Fitting a nanobody to a helix on a GNAT family acyltransferase

An exposed helix poses an awkward chemical problem: a binder has to cover its greasy side chains while accommodating the charged and polar groups around them. The helix here lies near the N-terminus of a putative GNAT family N-acyltransferase from Lonepinella koalarum. Every structure and binding outcome below is computed rather than measured.

The target sequence: MMITEVWQLALVYEVRKSSVVIDENLPIDKEFDEEYGKTYHYVLIEQNGVGIATARLNISNKDYGKIERVAVAKGFKGQGYGRQIIQKAEAELKKLGYHRIVIKSRQSVVEFYQKLGYVADENSKEDGFIATIMVEKEV

The starting nanobody: QVQLQESGGGLVQAGGSLRLSCAASGNISRIGVMGWYRQAPGKEREFVAGIFNVIAVYADSVKGRFTISRDNAKNTVYLQMNSLKPEDTAVYYCAAYDVSVRKSYWGQGTQVTVSS

The two are predicted to dock like this:
């Protein structure tokens, strides 16, 4: 579900911080790259005020929706919440009229997206701070 | 423990602009999230916009017209409201959330009236 409360935004931040900055040693300024003044959309899975999973939706391109910053909180990894948050993000992008969805995946986890029906673009590989590859799906 | 003071409300014609401010004071070291809600007469309070660091979220009804920003040095959050419509008429409340104790704090509100 897309967030609609101030306290839900806190959970988005906490899930992303705990999942990537702490557990994967990513510098906080590389993880939190939101640009001041821009509008972003977020999906969140929470239970009883505890953040479980989140993703950022980028709808700046009219031809495709982009899912970014997929995160599962430390205590909830390996329980299917990664799949669930992607499915929620896809549902919201479909509601917004998108039929083509793209994700910039870490090369190390591309198989996760392939199992969800995404196709990798091998020509899109980038070796930067984190090695990435673009994956996409028609919905 | 945390005090929030809104300012900047007033009367404006449709199509006009206003900028709301919310200054936070008191025990604010752990306040990470601030935002705005509004309540029109006879309606429930509704979310308008929120900000955590550089992350900003907007209600669909204000997207593209309102911009939230934060000045950390002044502990102040702003709501720039452009292209105002009569349906934006409401009391606007500043809110803050302390994640460590899971507690929300509210200002007393500032009236915004948009005339036809």
């Amino acid at each position: 579900m897309m967030i609609t409360e101030v306290w839900q935004l806190a959970l988005v931040y906490e899930v992303r911080k705990s999942s990537v900055v702490i557990d994967e040693n990513l510098p906080i300024d590389k993880e939190f790259d939101e640009e001041y003044g821009k509008t972003y959309h977020y999906v969140l899975i929470e239970q009883n005020g505890v953040g479980i999973a989140t993703a950022r939706l980028n709808i700046s391109n009219k031809d495709y929706g982009k899912i970014e910053r997929v995160a599962v909180a430390k205590g909830f990894k390996g329980q299917g919440y990664g799949r669930q948050i992607i499915q929620k993000a896809e549902a919201e992008l479909k509601k917004l009229g998108y039929h083509r969805i793209v994700i910039k995946s870490r090369q190390s986890v591309v198989e996760f997206y392939q199992k969800l029906g995404y196709v990798a673009d091998e020509n899109s590989k980038e070796d930067g701070f984190i090695a990435t590859i673009m994956v996409e799906k028609e919905v | 423990q945390v005090q929030l003071q809104e300012s900047g409300g007033g009367l404006v014609q449709a199509g006009g602009s206003l900028r709301l401010s919310c200054a936070a004071s008191g025990n604010i070291s752990r306040i990470g999230v601030m935002g705005w809600y509004r309540q029109a007469p006879g309606k429930e309070r509704e979310f308008v916009a929120g900000i955590f660091n550089v992350i900003a979220v907007y209600a669909d009804s204000v997207k593209g017209r309102f911009t939230i920003s934060r000045d950390n040095a002044k502990n102040t959050v702003y709501l720039q409201m452009n292209s105002l419509k009569p349906e934006d008429t409401a009391v606007y409340y500043c809110a803050a959330y302390d994640v460590s104790v899971r507690k929300s704090y509210w200002g007393q509100g500032t009236q915004v009236t948009v005339s036809s």

Residues are numbered sequentially along each chain, not by an antibody scheme. At the start, the nanobody's CDR loops and framework residues Tyr37 and Phe47 cover the target's Val6, Trp7, Leu9, Ala10 and Tyr13. Each step makes its mutations in the current lead, the best design so far, and is compared with it.

1. What does Y58W+R102K do? Predicted binding stays about the same, so the starting design remains the lead. In CDR2, Trp58 only grazes the target's Thr39, where tyrosine rested against it. In CDR3, Lys102 hydrogen-bonds to the target's Asn48 backbone, which arginine merely brushed. The loss and gain may cancel.

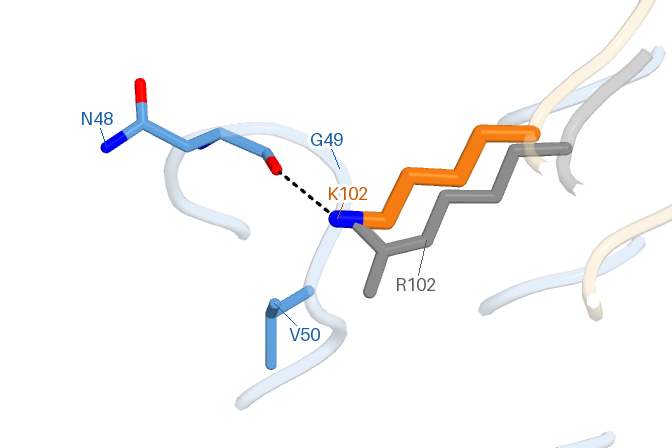
R102K near the target's Asn48, Gly49 and Val50, with the old side chain gray, the new one orange and target residues blue. Only one of the repeated predictions is pictured each time, with dashes for its possible hydrogen bonds; some don't hold up in repeat predictions, and the text doesn't count them.

2. How does F52A+S104Q fare? It is predicted to improve binding greatly and becomes the current lead. In CDR2, Ala52 keeps phenylalanine's contacts with the target's Leu9 and Tyr13 but gives up Ala10. In CDR3, Gln104 lightly reaches the target's Val6 and Trp7, where serine had no steady partner. The nanobody's Ile55 and Tyr58 lose the target's Glu34 and Thr39, respectively. Removing the ring may ease crowding, but the contacts do not explain so large a gain.

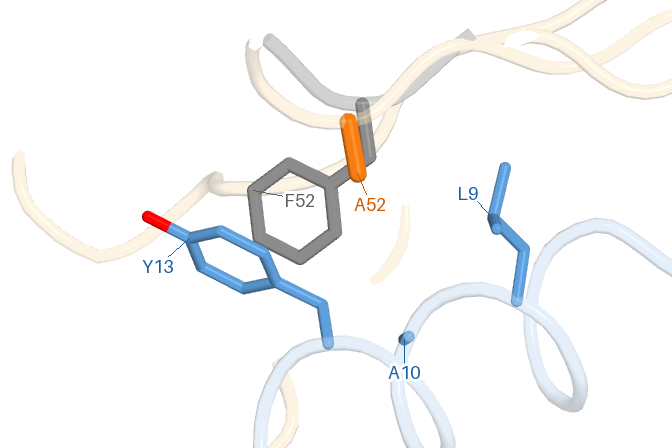
F52A beside the target's Leu9, Ala10 and Tyr13.

3. Does I51L+N53A change anything in CDR2? Predicted binding holds level, and the lead stands. Leu51 skims the target's Leu9 as isoleucine did, and Ala53 meets the target's Tyr13 as asparagine did, suggesting that the amide is dispensable.

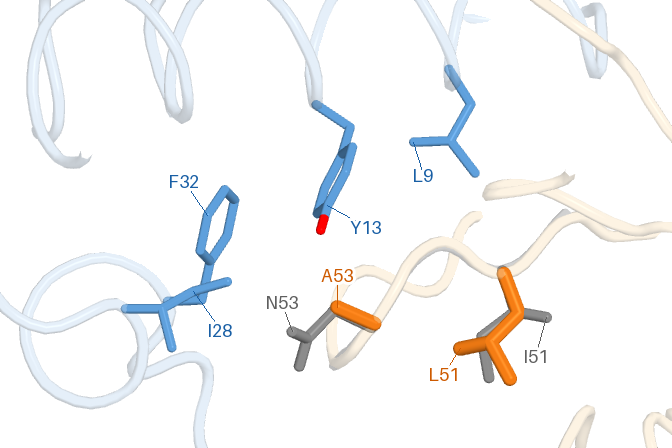
N53A and I51L with the target's Leu9, Tyr13, Ile28 and Phe32.

4. What about G50D+I55P, also in CDR2? The pair is predicted to impair binding severely, leaving no reliable model of the complex. In the lead, Gly50 lies close to the target's Leu9, while Ile55 nestles against its Leu9, Phe32 and Tyr42. Aspartate could put charge in greasy surroundings, and proline could distort the loop.

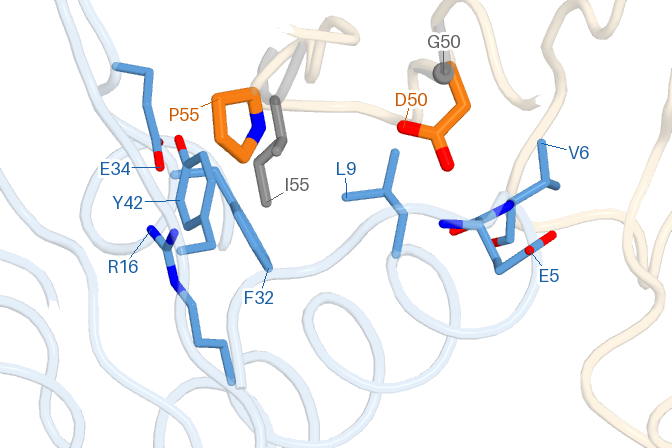
I55P and G50D overlaid on the lead's pose, near the target's Leu9, Phe32 and Tyr42.

5. What comes of adding aromatic rings with V33W+I55Y? They are predicted to impair binding sharply, and the nanobody's placement becomes uncertain. Val33 in CDR1 normally sits against the target's Val6, Leu9 and Ala10. Both it and Ile55 already have close neighbors, so either ring may be too bulky.

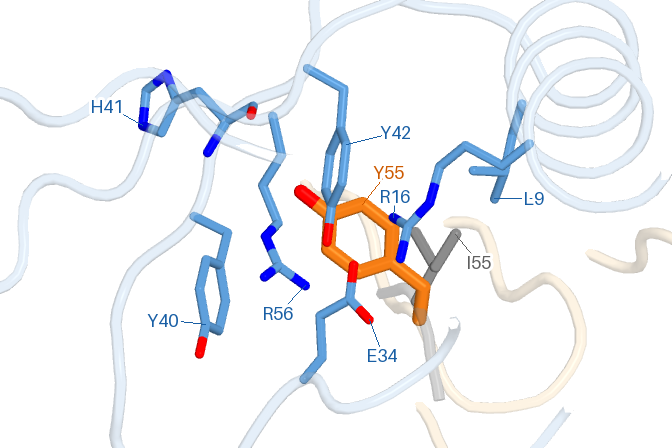
I55Y overlaid on the lead's pose, near the target's Leu9, Glu34 and Tyr42.

6. How does V33I+Y97I compare? It too is predicted to impair binding heavily, with no dependable pose. Ile33 adds a carbon beside the helix, and Ile97 replaces the CDR3 ring that lies against the target's Trp7 and Ala10. Crowding or lost aromatic contact could be responsible.

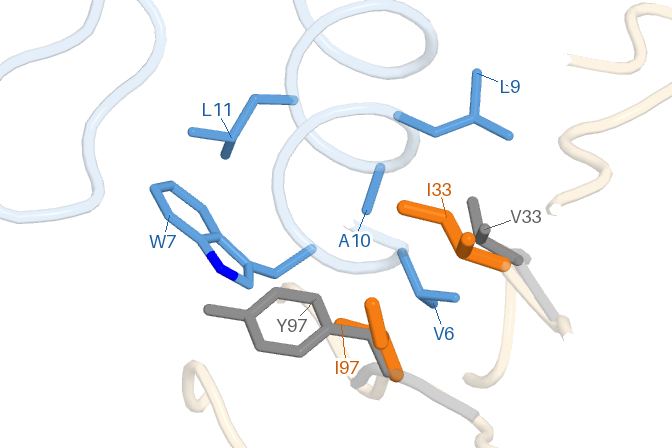
V33I and Y97I overlaid on the lead's pose, by the target's Val6, Trp7 and Ala10.

7. What do the leucines of N53L+Y97L bring? They are predicted to impair binding greatly, and the model cannot settle on a complex. Asn53 meets the target's Tyr13 in the lead but has already given way to alanine harmlessly. Suspicion therefore leans toward Leu97, which lacks tyrosine's flat face for the target's Trp7.

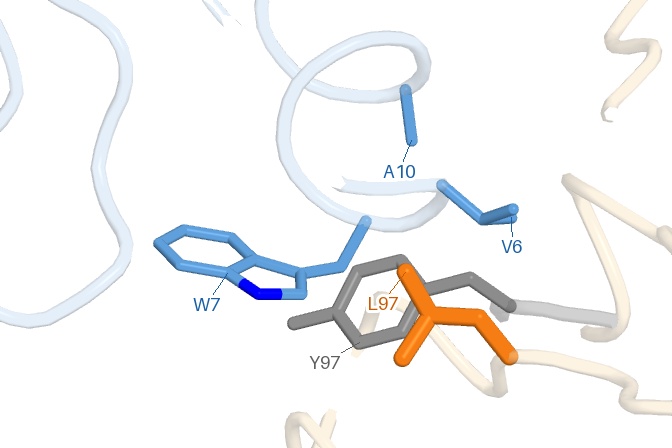
Y97L beside the target's Val6, Trp7 and Ala10.

8. Where does I51Y+Y97I land? Far below the lead: it is predicted to impair binding, with no trustworthy pose. The nanobody's Ile51 has only a glancing contact with the target's Leu9, although a ring there might disturb CDR2 itself. Losing Tyr97 is the feature shared with steps 6 and 7.

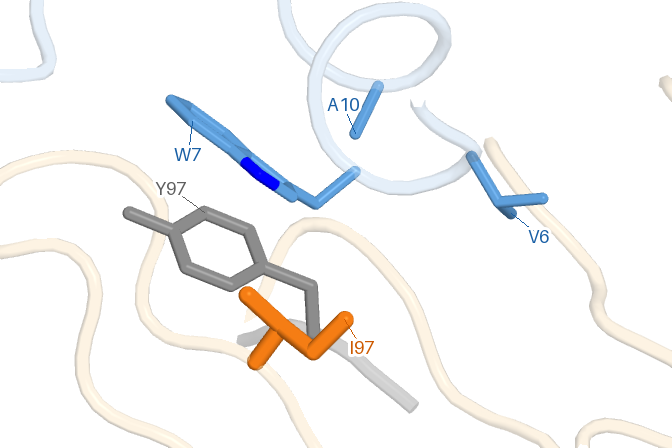
Y97I with the target's Val6, Trp7 and Ala10.

9. What is the effect of V33K+R102F? The combination is predicted to impair binding drastically, and its position is unresolved. Lys33 would bring charge to the target's nonpolar Val6, Leu9 and Ala10. Phenylalanine also cannot supply the side-chain hydrogen bond that the lead's Arg102 now makes to the target's Asn48 backbone.

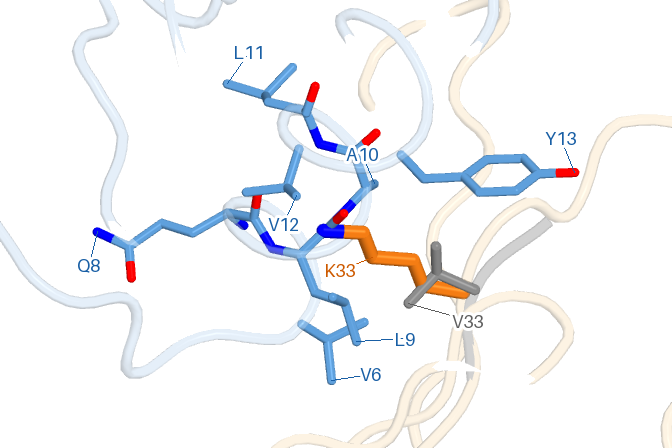
V33K overlaid on the lead's pose, by the target's Val6, Leu9 and Ala10.

10. How does CDR3 respond to Y97F+R102N? These mutations are predicted to impair binding severely, leaving the complex undefined. Phe97 keeps a ring for the target's Trp7 and Ala10 but drops the hydroxyl, while Asn102 may be too short to reach the target's Asn48. The pairing leaves the hydroxyl's importance open.

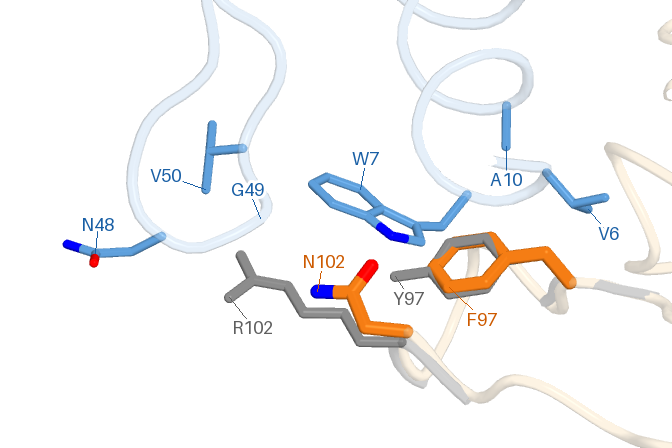
R102N and Y97F overlaid on the lead's pose, near the target's Trp7, Ala10 and Asn48.

11. What if the ring moves along CDR3, as in A95F+Y97I? That is predicted to impair binding by a wide margin, with no convincing pose. The lead's Ala95 just reaches the target's Val6. Phenylalanine there may crowd the site, and it does not make up for the accompanying loss of Tyr97.

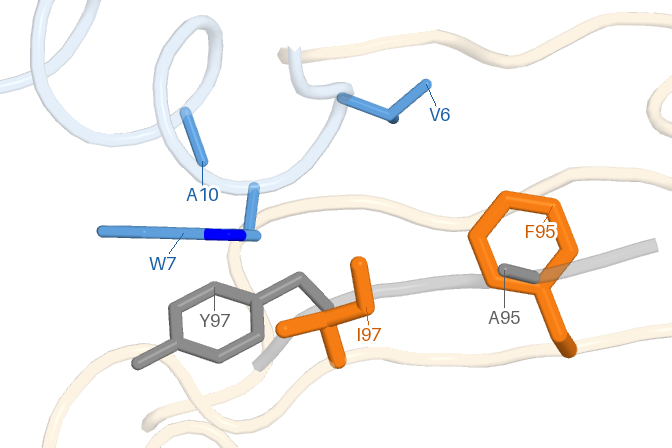
Y97I and A95F facing the target's Val6, Trp7 and Ala10.

12. And G50V+Y97W? It is predicted to impair binding steeply, and no reliable arrangement emerges. Trp97 offers the target's Trp7 a larger ring than tyrosine does, while Val50 adds bulk where glycine skirts the target's Leu9. Either might hold the surfaces apart.

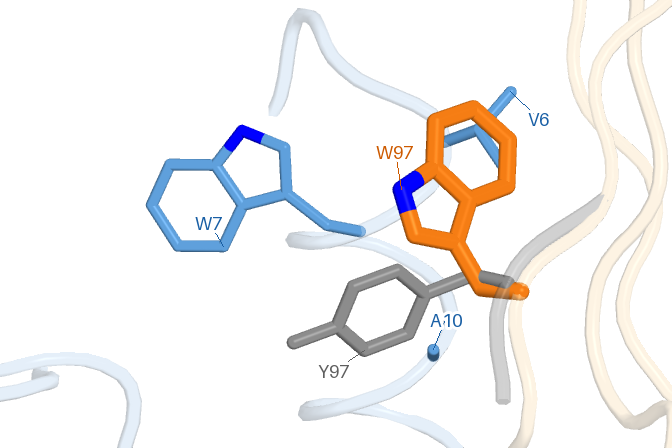
Y97W overlaid on the lead's pose, beside the target's Val6, Trp7 and Ala10.

13. Does I51L+V99T shift the balance? Predicted binding is essentially unchanged, and the step 2 design remains the lead. Leu51 again brushes the target's Leu9. In CDR3, Thr99 keeps valine's contact with the target's Glu14 but loses Ala10, so this spot seems to tolerate a polar group of similar size.

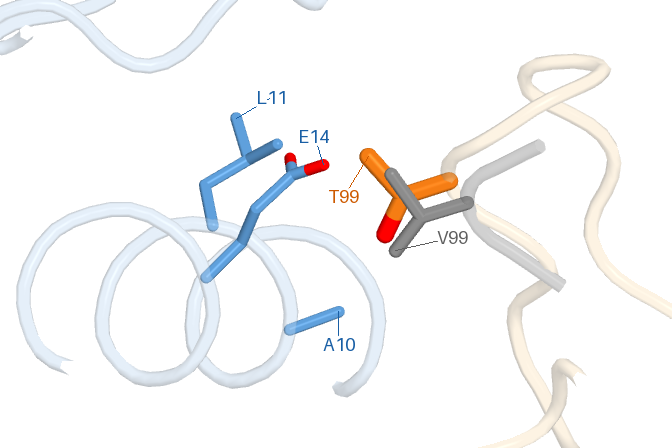
V99T near the target's Ala10, Leu11 and Glu14.

14. What happens with G50S+Y97R? It is predicted to impair binding greatly, with no credible pose. Arg97 puts a flexible, charged chain where tyrosine covered the target's Trp7 and Ala10. Even serine may be too much in place of Gly50, next to the target's Leu9, though the two effects cannot be separated.

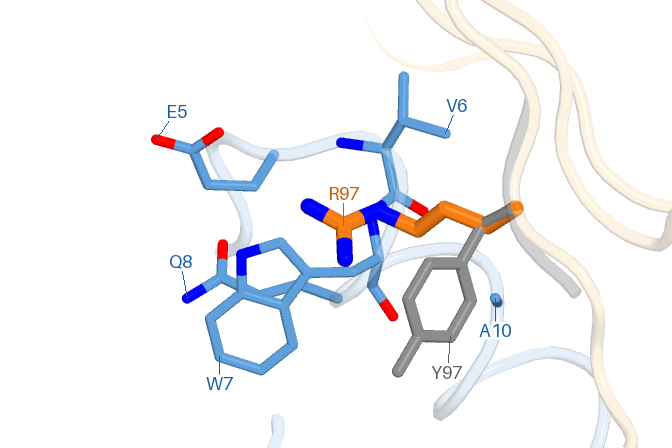
Y97R overlaid on the lead's pose, by the target's Val6, Trp7 and Ala10.

15. How does CDR2 take N53Y+V57I? The pair is predicted to improve binding and becomes the current lead. Tyr53 extends beyond the target's Tyr13 to Ile28 and Phe32. Ile57 adds the target's Thr4 to valine's partners, Ile3, Leu9 and Tyr42. The nanobody's Ile55 picks up the target's Tyr13 and Glu34, while its Val54 lets go of Glu34. Broader nonpolar coverage plausibly explains the gain.

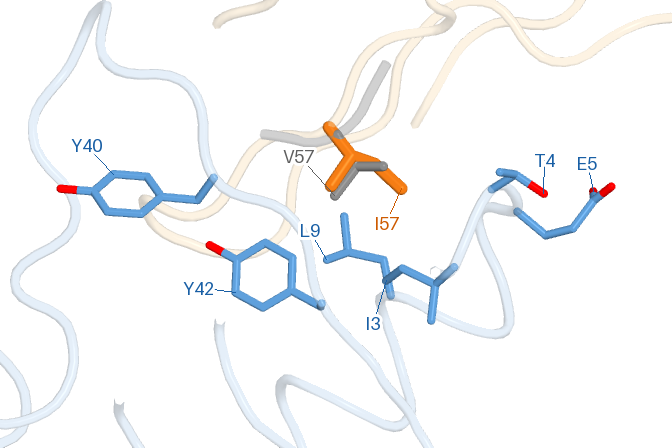
V57I among the target's Ile3, Thr4, Leu9 and Tyr42.

16. What does G32N+V33A do in CDR1? It is predicted to improve binding and takes over as the current lead. Glycine had no steady contact, whereas Asn32 leans on the target's Tyr13 and Glu14 and hydrogen-bonds to the latter, a natural partner for an amide. Ala33 keeps the target's Val6 and Ala10 but releases Leu9. The new bond, the smaller side chain or both may help.

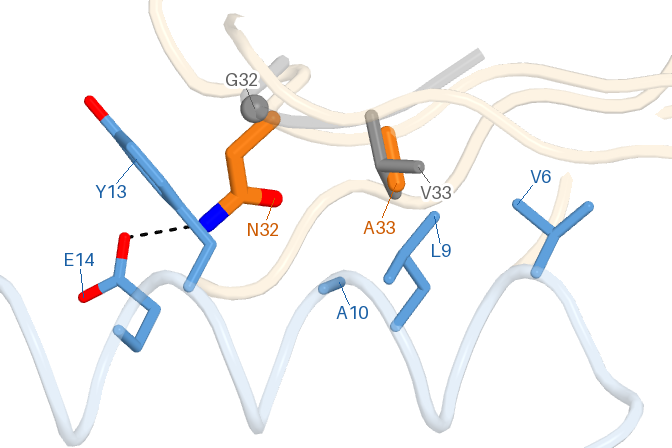
V33A and G32N along the target's Val6, Ala10, Tyr13 and Glu14.

17. What follows from Y53G+A56T in CDR2? Predicted binding hardly moves, so the lead is kept. Gly53 abandons the target's Ile28 and Phe32 and only skims Tyr13. Thr56 keeps alanine's faint contacts with the target's Tyr40 and Tyr42 but not Leu9, and the nanobody's Ala33 loses the target's Val6. These losses leave the result unexplained, but they caution against crediting Tyr53 alone for step 15.

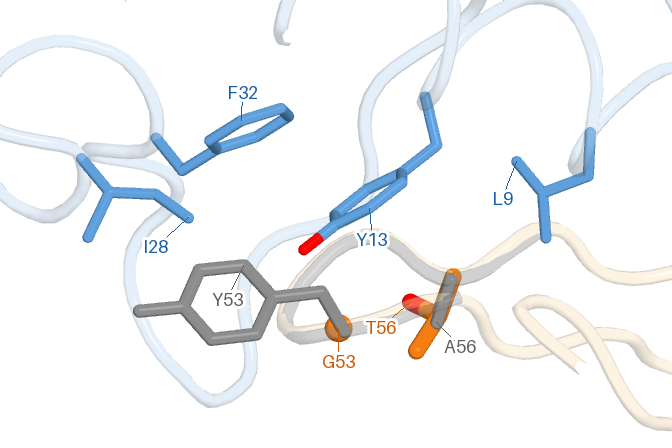
Y53G and A56T with the target's Leu9, Tyr13, Ile28 and Phe32.

18. How does A56W+R102L turn out? It is predicted to impair binding severely, with no dependable complex. Tryptophan may not fit where Ala56 edges up to the target's Leu9, Tyr40 and Tyr42. Leucine also forfeits Arg102's hydrogen bond to the target's Asn48 backbone and may lose its contact with Gly49.

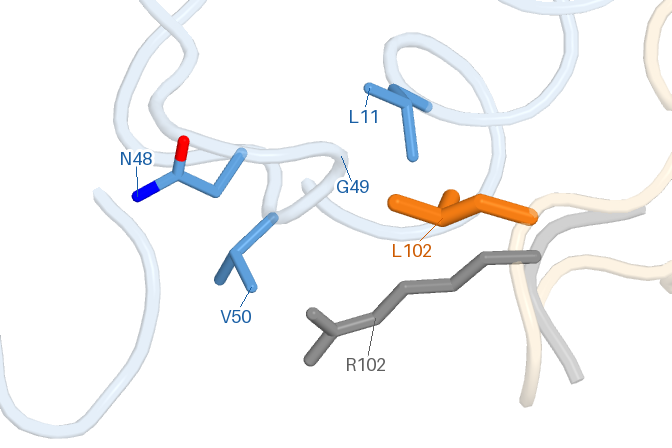
R102L overlaid on the lead's pose, near the target's Asn48, Gly49 and Val50.

The best design overall comes from step 16 and carries G32N+V33A+F52A+N53Y+V57I+S104Q. It is predicted to bind far better than the starting nanobody, with a confidently modelled interface.

Its sequence: QVQLQESGGGLVQAGGSLRLSCAASGNISRINAMGWYRQAPGKEREFVAGIAYVIAIYADSVKGRFTISRDNAKNTVYLQMNSLKPEDTAVYYCAAYDVSVRKQYWGQGTQVTVSS

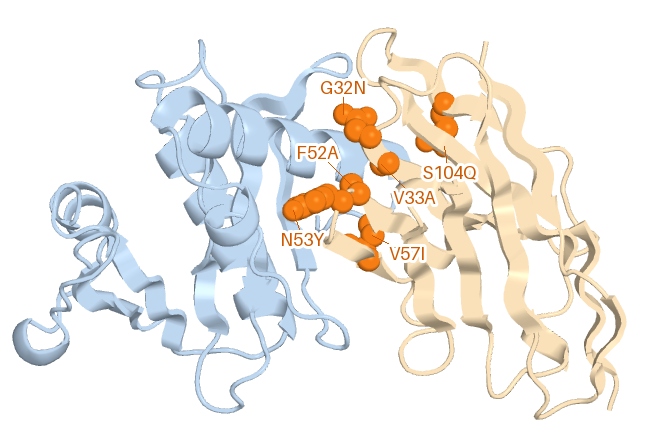
The final complex, with the target pale blue, the nanobody pale orange and side chains that differ from the start as orange spheres.

What does this target want? Against its helix, the predictions favor small nanobody residues, Ala33, Gly50 and Ala52, flanked by aromatic ones. Tyr97 covers the target's Trp7 and Ala10, while Tyr37 and Phe47, never varied here, hold its Glu5 and Val6. Branched nonpolar Ile55 and Ile57 suit the patch around the target's Leu9 and Tyr42. Positions 53 and 99 appear more forgiving.

Around this core, the models favor hydrogen-bonding side chains: Asn32 for the target's Glu14, Gln104 for its Trp7 backbone, Lys63 for its His41, and arginine or lysine at 102 for its Asn48 backbone.

The predictions argue against replacing Tyr97 or Ile55, adding bulk or charge at 33 or 50, placing large rings at 51, 56 or 95, and removing the long basic side chain at 102. Because every mutation came with a partner, these warnings describe patterns rather than isolated effects.